# Tuning an antibody Fv against an Adlercreutzia DUF3791 protein

The starting design is an antibody Fv set against a largely helical DUF3791 domain-containing protein from an unclassified Adlercreutzia. All structures and effects described here come from computation, not experiment.

Target: MDRQREITYMQVRMARCAMRTWDATLSQVSQRFAKYDVTAYIEQNYDLLHLEGDEAVFEDVAAYVNRREAEEHAQAR

Starting design: VH: QVQLVQSGAEVRKPGASVKVSCKASGDSFTDYYISWVRQAPGQGLEWMGSIDPYYGDTAYAQKFQGRVTITADESTSTAYMELSSLRSEDTAIYYCARDDEESGGMGSWGKGTLVTVSS VL: DIQMTQSPSTLSASIGDRVTITCRASEGISSFLAWYQQKPGKAPKLLIYKASNLQSGAPSRFSGSGSGTDFTLTISSLQPDDFATYYCQQYKRRVPTFGGGTKLEIK

Here is the predicted structure of the unmutated complex.
């Protein structure tokens, strides 16, 4: 199985999870993922993340995004 | 709201293989994992493996690794589970189930396929 | 694999009773736990997901609680339709696992 294809699929599944959970369009999710480098985060952590079910992976991704947002707001003060 | 229709009961001898089908009705066959769960008479539920029908990505329980093959055919909206080197202990009802989008649990189940392995 | 231990294996109760069933995971699963109900000759039915969320269509007398390793399923007032076998399942990992089941019988 092609590792790069597996990583890409996880990135797509997490975008779909985000659309549902954040009640957001694909465009809105794509912008937020790009802002915080979520696709790179998934790629860099793939070996650990792929051991988890999709819901657990999304919890990790969402926590990562929340941490990045909190850091951004603290710096903008 | 999705219906999963499984193939009929099977009888096999030890050492043979069996292939059970699970046809999904409705849209979005490729959007959800299909899992296979078995239940021996009087016993509990045992997860065997799953497939992502879009990418063909599979996962298997360690107990079945090497004996089970799960496949999917998008054109017919049908998943398959093949179990090889059958033993009498493989006599069980084999269920297919689809993940529920909102919950992530197995929200839709087929009615099961009885596989009997006897000499 | 994460092992799921259910207790008791069999429970006898009367209509109207408050019933609790427990499930323990061999390692932390956060809240990624589901409960299923199975009646004889029927496929399992999803009741609870994410430890405490009631599946659409499930009766409100069912509730779930817990996080980490220890989880409970509660039926607040047992009804005749509730006599069945109940299974927990972790889905924290890519390879999910079921508990051994709890058979709920009429006393």
């Amino acid at each position: 199985m092609d590792r790069q294809r597996e990583i890409t699929y996880m990135q797509v599944r997490m975008a779909r999870c985000a659309m549902r959970t954040w009640d957001a369009t694909l465009s809105q999710v794509s912008q937020r993922f790009a802002k915080y480098d979520v696709t790179a985060y998934i790629e860099q952590n793939y070996d650990l993340l792929h051991l988890e079910g999709d819901e657990a992976v999304f919890e990790d991704v969402a926590a990562y995004v929340n941490r990045r947002e909190a850091e951004e707001h603290a710096q903008a003060r | 709201q999705v219906q999963l229709v499984q193939s009929g009961a099977e009888v096999r001898k030890p050492g043979a293989s069996v292939k059970v089908s699970c046809k999904a009705s409705g849209d979005s066959f490729t959007d959800y994992y299909i899992s296979w769960v078995r239940q021996a008479p009087g016993q509990g539920l045992e997860w065997m493996g799953s497939i992502d029908p879009y990418y063909g990505d599979t996962a298997y329980a360690q107990k079945f690794q090497g004996r089970v093959t799960i496949t999917a055919d998008e054109s017919t909206s049908t998943a398959y589970m093949e179990l090889s080197s059958l033993r009498s202990e493989d006599t069980a009802i084999y269920y297919c189930a689809r993940d529920d989008e909102e919950s992530g649990g197995m929200g839709s189940w087929g009615k099961g396929t009885l596989v009997t392995v006897s000499s | 694999d994460i092992q799921m231990t259910q207790s008791p294996s069999t429970l006898s109760a009367s209509i109207g009773d408050r019933v609790t069933i427990t499930c323990r995971a061999s390692e932390g699963i956060s809240s990624f736990l589901a409960w299923y109900q199975q009646k004889p000759g029927k496929a399992p039915k999803l009741l609870i997901y994410k430890a405490s969320n009631l599946q659409s269509g499930a009766p409100s007398r069912f509730s779930g609680s817990g996080s980490g390793t220890d989880f409970t399923l509660t039926i607040s007032s047992l009804q005749p339709d509730d006599f069945a076998t109940y299974y927990c399942q972790q889905y924290k990992r890519r390879v999910p696992t079921f508990g051994g089941g709890t058979k709920l019988e009429i006393k």

Numbering runs sequentially along each chain. Light-chain Lys92 and Arg93 form salt bridges with target Glu52, while the backbones of Lys92 and Arg94 hydrogen-bond to those of target Gly53 and Leu51. Light-chain Phe32 rests on target Glu55, Ala56 and Glu59, and light-chain Tyr91 on Glu55. Heavy-chain Tyr33 lies against target Asp54, and heavy-chain Tyr55 against target Tyr9.

Each mutant is compared with its parent, the best design so far.

## Heavy-chain p.Asp31Pro + p.Tyr33Phe + p.Asp52Glu, light-chain p.Tyr91Phe

Predicted engagement of the target persists essentially unchanged, so the parent stays. Heavy-chain Pro31 sits more closely on target Arg16, Phe33 shifts from target Asp54 to Arg13, and Glu52 still only grazes Arg13. Light-chain Phe91 keeps its contact with target Glu55, which suggests the hydroxyl is dispensable there.

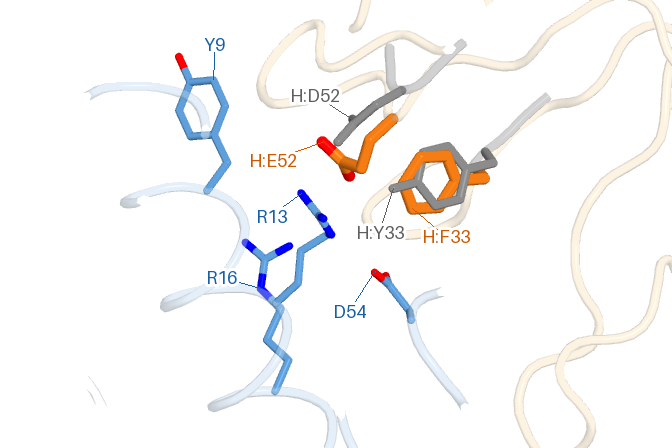
Heavy-chain p.Tyr33Phe + p.Asp52Glu near target Arg13 and Asp54, with old side chains gray, new ones orange and target residues blue. Dashes in these pictures mark polar contacts in a single prediction; a bond that most other predictions lack is treated as absent in the text.

## Heavy-chain p.Tyr33Phe + p.Asp52Asn + p.Tyr54Phe, light-chain p.Lys92Gly

Modelled binding is impaired. The Fv adopts a different pose, with the changed heavy-chain residues around target Val12, Leu26 and Ser30. Light-chain position 92 loses its salt bridge to target Glu52 and its backbone bond to Gly53, which may have anchored the original arrangement.

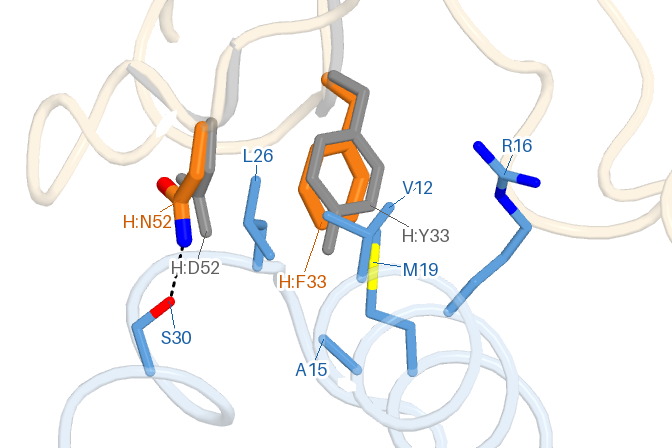
Heavy-chain p.Tyr33Phe + p.Asp52Asn near target Val12, Leu26 and Ser30, with the parent laid onto the mutant's pose.

## Light-chain p.Ser30Gly + p.Phe32Asn + p.Arg94Gly

This mutant is predicted to be a far poorer binder, and no reliable pose emerges. Removing the ring that covers target Glu55, Ala56 and Glu59 could be responsible, as could loosening CDR-L3 with glycine.

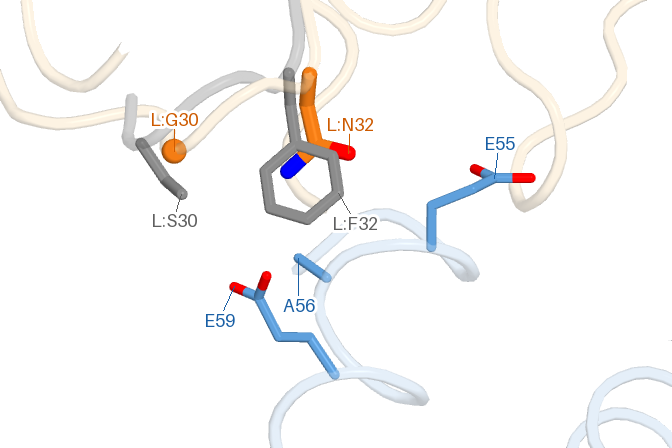
Light-chain p.Ser30Gly + p.Phe32Asn laid onto the parent's pose, near target Glu55, Ala56 and Glu59.

## Heavy-chain p.Tyr54Phe, light-chain p.Tyr91Ile + p.Arg93Thr + p.Arg94Lys

If you make these changes, predicted binding goes down. Light-chain Ile91 loses touch with target Glu55, and Thr93 cannot keep the salt bridge to Glu52. Light-chain Lys94 adds a hydrogen bond to the target His50 backbone but approaches the like-charged Arg13. A new salt bridge from light-chain Lys50 to target Glu55 apparently fails to compensate.

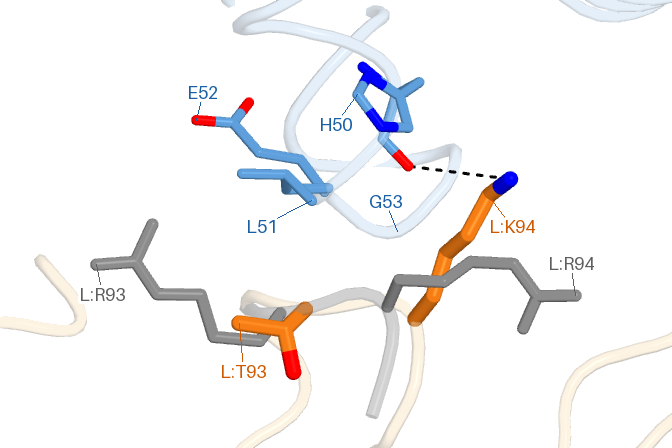
Light-chain p.Arg93Thr + p.Arg94Lys beside target His50, Leu51 and Glu52.

## Heavy-chain p.Tyr33Phe + p.Asp52Asn + p.Asp57Glu, light-chain p.Phe32Trp

Computed engagement wanes. Light-chain Trp32 adds a hydrogen bond to target Glu59, and heavy-chain Asp31 and Glu57 pair with target Arg16 and Arg13. However, Glu57 also nears target Glu6, and heavy-chain Phe33 leaves target Asp54. The contacts do not clearly explain the decline.

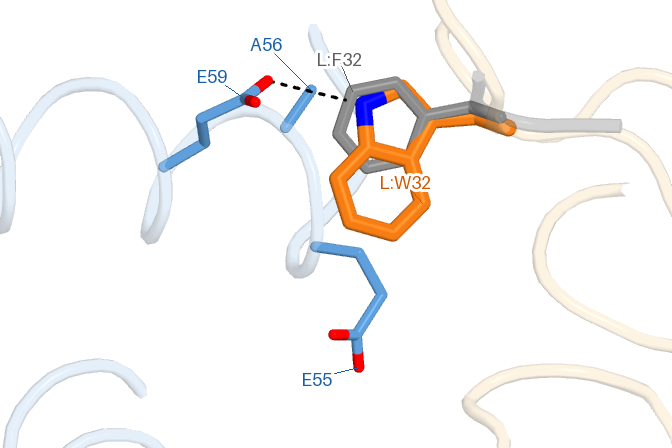
Light-chain p.Phe32Trp against target Glu55, Ala56 and Glu59.

## Heavy-chain p.Tyr33Phe, light-chain p.Ser30Val + p.Tyr91Ile

Binding is expected to be impaired. Heavy-chain Phe33 again moves to target Arg13, while light-chain Val30 and Ile91 make little or no contact. Both mutants with Ile91 fall behind, whereas the one with Phe91 holds level, hinting that a ring is better suited to reaching target Glu55.

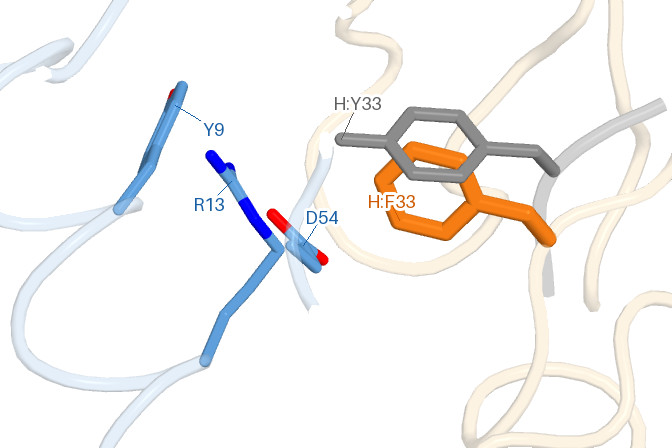
Heavy-chain p.Tyr33Phe among target Tyr9, Arg13 and Asp54.

## Heavy-chain p.Tyr54Glu, light-chain p.Arg93Tyr + p.Arg94His

These changes yield a poorer predicted binder with no dependable pose. Losing both CDR-L3 arginines probably weakens attraction to the acidic region around target Glu52, though the added heavy-chain glutamate may also matter.

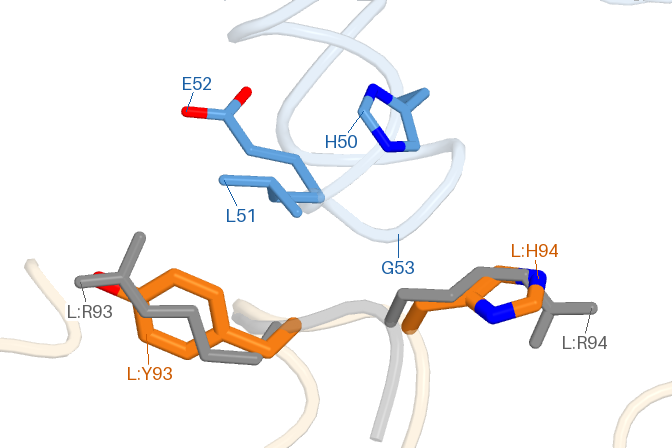
Light-chain p.Arg93Tyr + p.Arg94His beside target Leu51, Glu52 and Gly53.

## Heavy-chain p.Tyr54Phe + p.Gly104Asp, light-chain p.Arg94Lys

With these changes, predicted binding goes up, and the mutant becomes the parent. Heavy-chain Asp104 rests against target Glu55, which glycine only brushed. Added surface may outweigh the repulsion between Glu55 and heavy-chain Asp104 and Asp99. Heavy-chain Phe54 grazes target Arg16, and light-chain Lys94 keeps the backbone bond to target Leu51. Those two changes also appeared in a weaker mutant, but nothing isolates Asp104 as the cause.

In this new parent, heavy-chain Tyr33 hydrogen-bonds to target Arg13 and Asp54, and heavy-chain Asp52 and Asp57 form salt bridges with target Arg16 and Arg13.

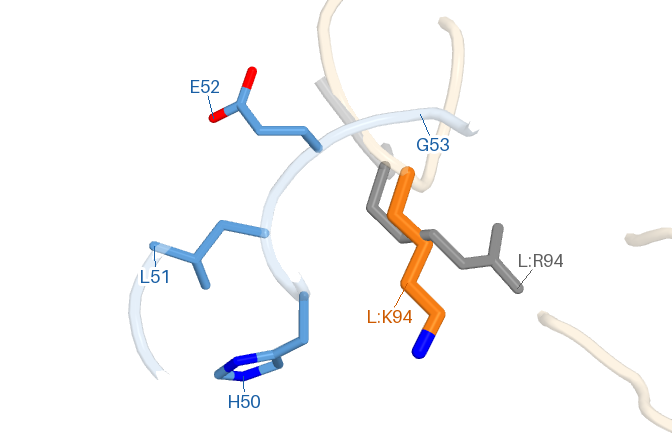
Light-chain p.Arg94Lys beside target His50, Leu51 and Glu52.

## Heavy-chain p.Asp52His + p.Tyr55Phe + p.Asp57Pro

Modelled engagement holds about level, and the parent is kept. Both CDR-H2 salt bridges disappear, but so does the repulsion between heavy-chain Asp57 and target Glu6. Heavy-chain Phe55 covers target Tyr9, Val12 and now Arg13, while heavy-chain Asp31 takes over the pairing with Arg16. Gains and losses seem to cancel.

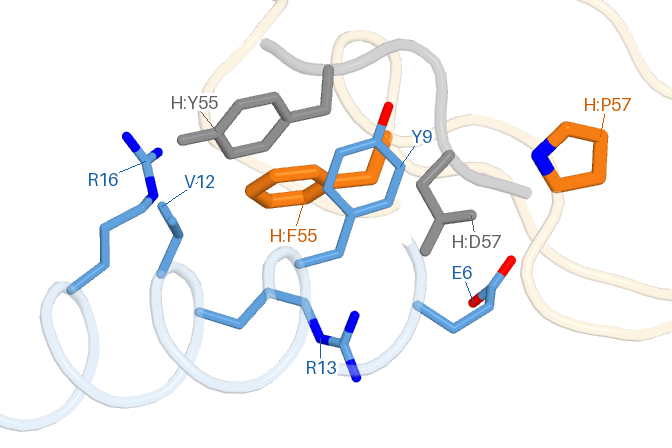
Heavy-chain p.Tyr55Phe + p.Asp57Pro near target Glu6, Tyr9, Val12 and Arg13.

## Heavy-chain p.Tyr33His + p.Asp104Trp, light-chain p.Phe32Tyr + p.Lys94Thr

Predicted binding is impaired. Heavy-chain Trp104 spreads over target Cys17, Asp54, Glu55 and Phe58. Light-chain Tyr32 adds a hydrogen bond to target Glu59, and Thr94 bonds to the backbone of target His50 and Glu52. Yet heavy-chain His33 loses tyrosine's hydrogen bonds to target Arg13 and Asp54, a cost that may exceed these gains.

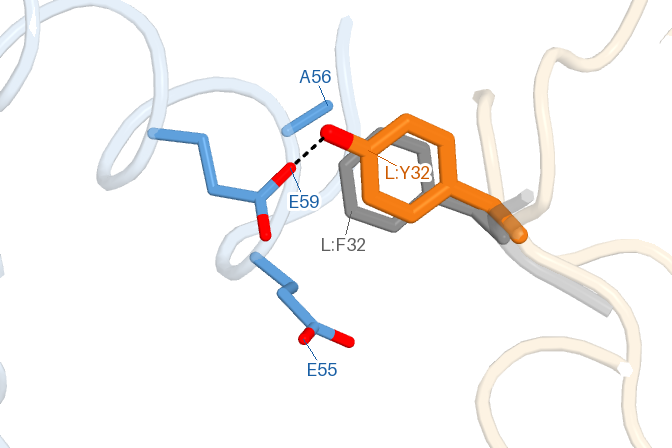
Light-chain p.Phe32Tyr against target Glu55, Ala56 and Glu59.

## Heavy-chain p.Tyr33Leu + p.Tyr55Asn, light-chain p.Phe32Leu + p.Lys94Met

The mutant is computed to be a much poorer binder, without a trustworthy pose. It strips aromatic rings from both chains, including the cover over target Tyr9 and Val12, and removes a positive charge from CDR-L3. These effects cannot be separated.

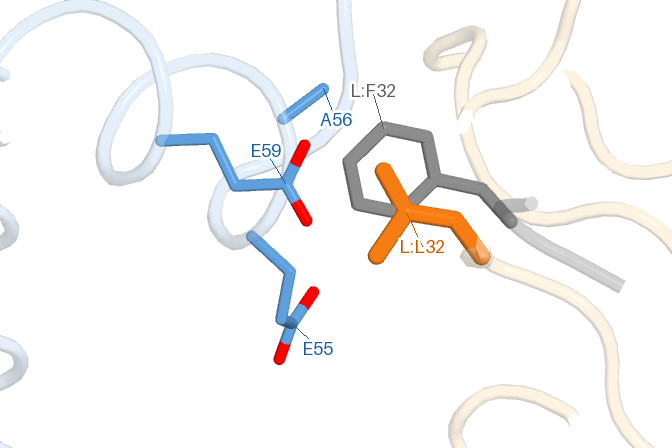
Light-chain p.Phe32Leu with target Glu55, Ala56 and Glu59.

## Light-chain p.Ser30Tyr + p.Phe32Tyr + p.Lys50Gln + p.Lys94Ser

Make these changes and expected binding drops sharply, leaving no convincing pose. Neutral light-chain Gln50 cannot form the parent's salt bridge to target Glu59. Losing both lysines plausibly makes the light chain a worse match for this acidic surface.

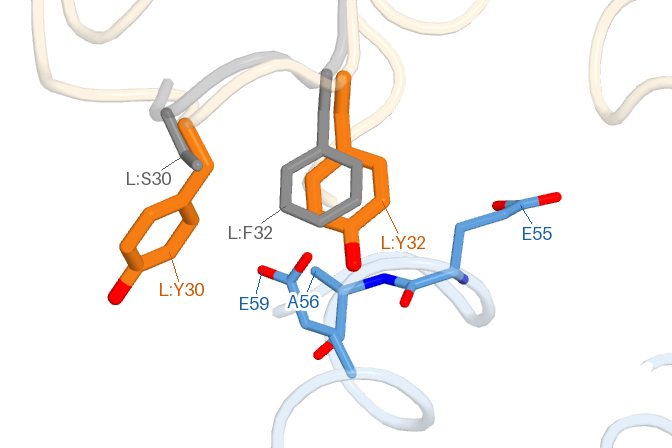
Light-chain p.Ser30Tyr + p.Phe32Tyr laid onto the parent's pose, near target Glu55, Ala56 and Glu59.

## Heavy-chain p.Tyr55Phe, light-chain p.Arg93Asn + p.Lys94Trp

Predicted engagement wanes steeply, and the pose is again uncertain. Heavy-chain Phe55 was tolerated earlier, so suspicion falls on CDR-L3, which gives up a salt bridge to target Glu52 and takes on a bulky ring.

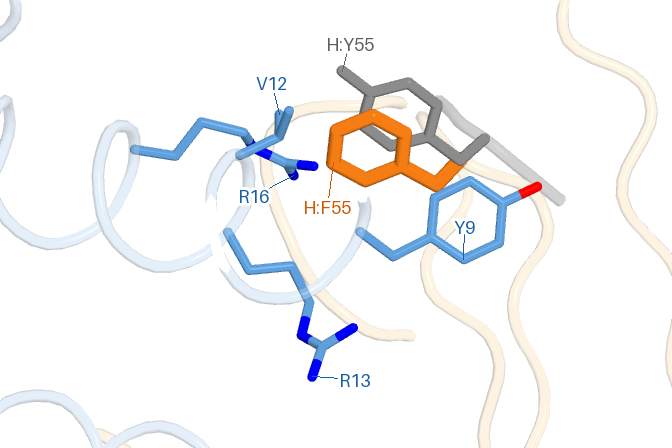
Heavy-chain p.Tyr55Phe laid onto the parent's pose, near target Tyr9, Val12 and Arg13.

## Heavy-chain p.Tyr55Leu + p.Glu101Ile + p.Glu102Thr + p.Gly105Thr

Modelled binding is improved, and this mutant becomes the parent. Heavy-chain Leu55 still covers target Tyr9 and Val12, so an aliphatic side chain appears sufficient. In CDR-H3, Ile101 gains contact with target Arg20, Thr102 brushes Glu55, and Thr105 makes no lasting contact.

Heavy-chain Phe54 now settles onto target Arg16. Heavy-chain Asp104 bonds to the target Asp54 backbone despite their like charges, and the repulsion between heavy-chain Asp99 and target Glu55 disappears. Shedding the glutamates may help CDR-H3 approach this acidic patch, though no single change can be credited.

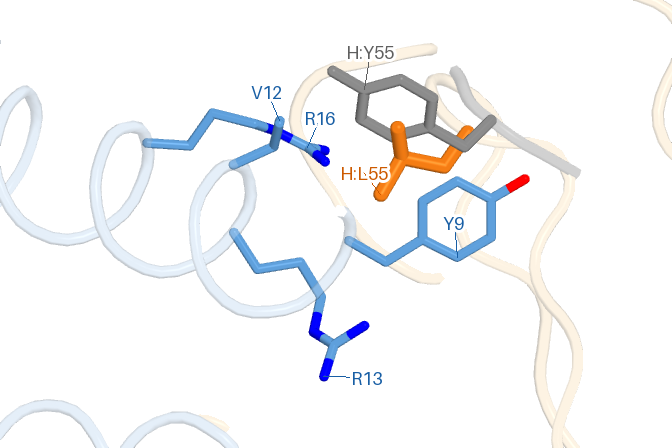
Heavy-chain p.Tyr55Leu near target Tyr9, Val12, Arg13 and Arg16.

## Heavy-chain p.Thr102Gly + p.Asp104Glu, light-chain p.Phe32Leu + p.Lys94Pro

This combination gives a far poorer predicted binder. The longer heavy-chain Glu104 keeps a bond to the target Asp54 backbone but loses those to Glu55. Light-chain Leu32 no longer reaches target Glu59. Light-chain Pro94, which lacks a backbone NH, loses the bond to target Leu51, and the neighboring Arg93 salt bridge to Glu52 goes too.

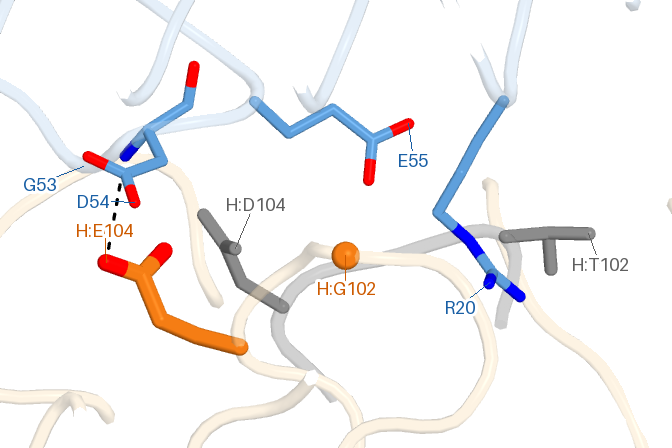
Heavy-chain p.Thr102Gly + p.Asp104Glu near target Arg20, Gly53, Asp54 and Glu55.

## The resulting design

The best design carries heavy-chain p.Tyr54Phe + p.Tyr55Leu + p.Glu101Ile + p.Glu102Thr + p.Gly104Asp + p.Gly105Thr and light-chain p.Arg94Lys. It is predicted to bind far better than the start, with moderate confidence in the modelled interface.

Final design: VH: QVQLVQSGAEVRKPGASVKVSCKASGDSFTDYYISWVRQAPGQGLEWMGSIDPFLGDTAYAQKFQGRVTITADESTSTAYMELSSLRSEDTAIYYCARDDITSDTMGSWGKGTLVTVSS VL: DIQMTQSPSTLSASIGDRVTITCRASEGISSFLAWYQQKPGKAPKLLIYKASNLQSGAPSRFSGSGSGTDFTLTISSLQPDDFATYYCQQYKRKVPTFGGGTKLEIK

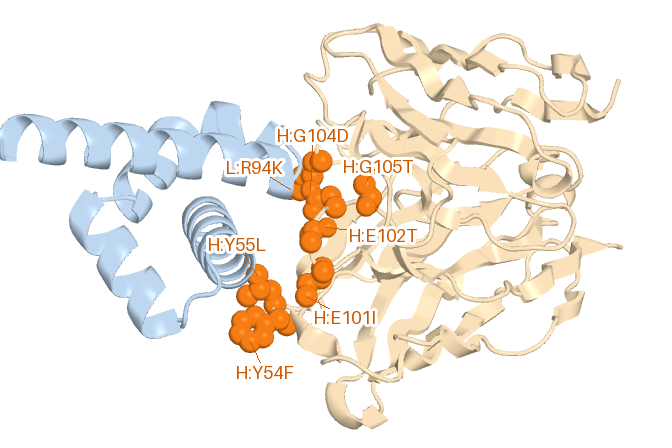
The whole final complex, with the target pale blue, the binder pale orange and side chains that differ from the start as orange spheres.

## What this target wants

Every mutant combines several changes, so these preferences are inferred. On the light chain, the predictions favor positive side chains at 50, 92 and 93, facing target Glu59 and Glu52. They also favor lysine or arginine at 94 with its backbone bond to target Leu51, phenylalanine at 32, and a ring at 91.

On the heavy chain, they favor Tyr33 linking target Arg13 and Asp54, and Asp104 reaching the backbone of target Asp54 and Glu55. Hydrophobic side chains suit position 54 against target Arg16, 55 against Tyr9 and Val12, and 101 against Arg20. The salt bridges from heavy-chain Asp52 and Asp57 appear replaceable.

The predictions argue against draining positive charge from the light chain, putting proline at its position 94, or removing the ring at its position 32. Larger rings there add a hydrogen bond, but appear only in mutants predicted to bind worse.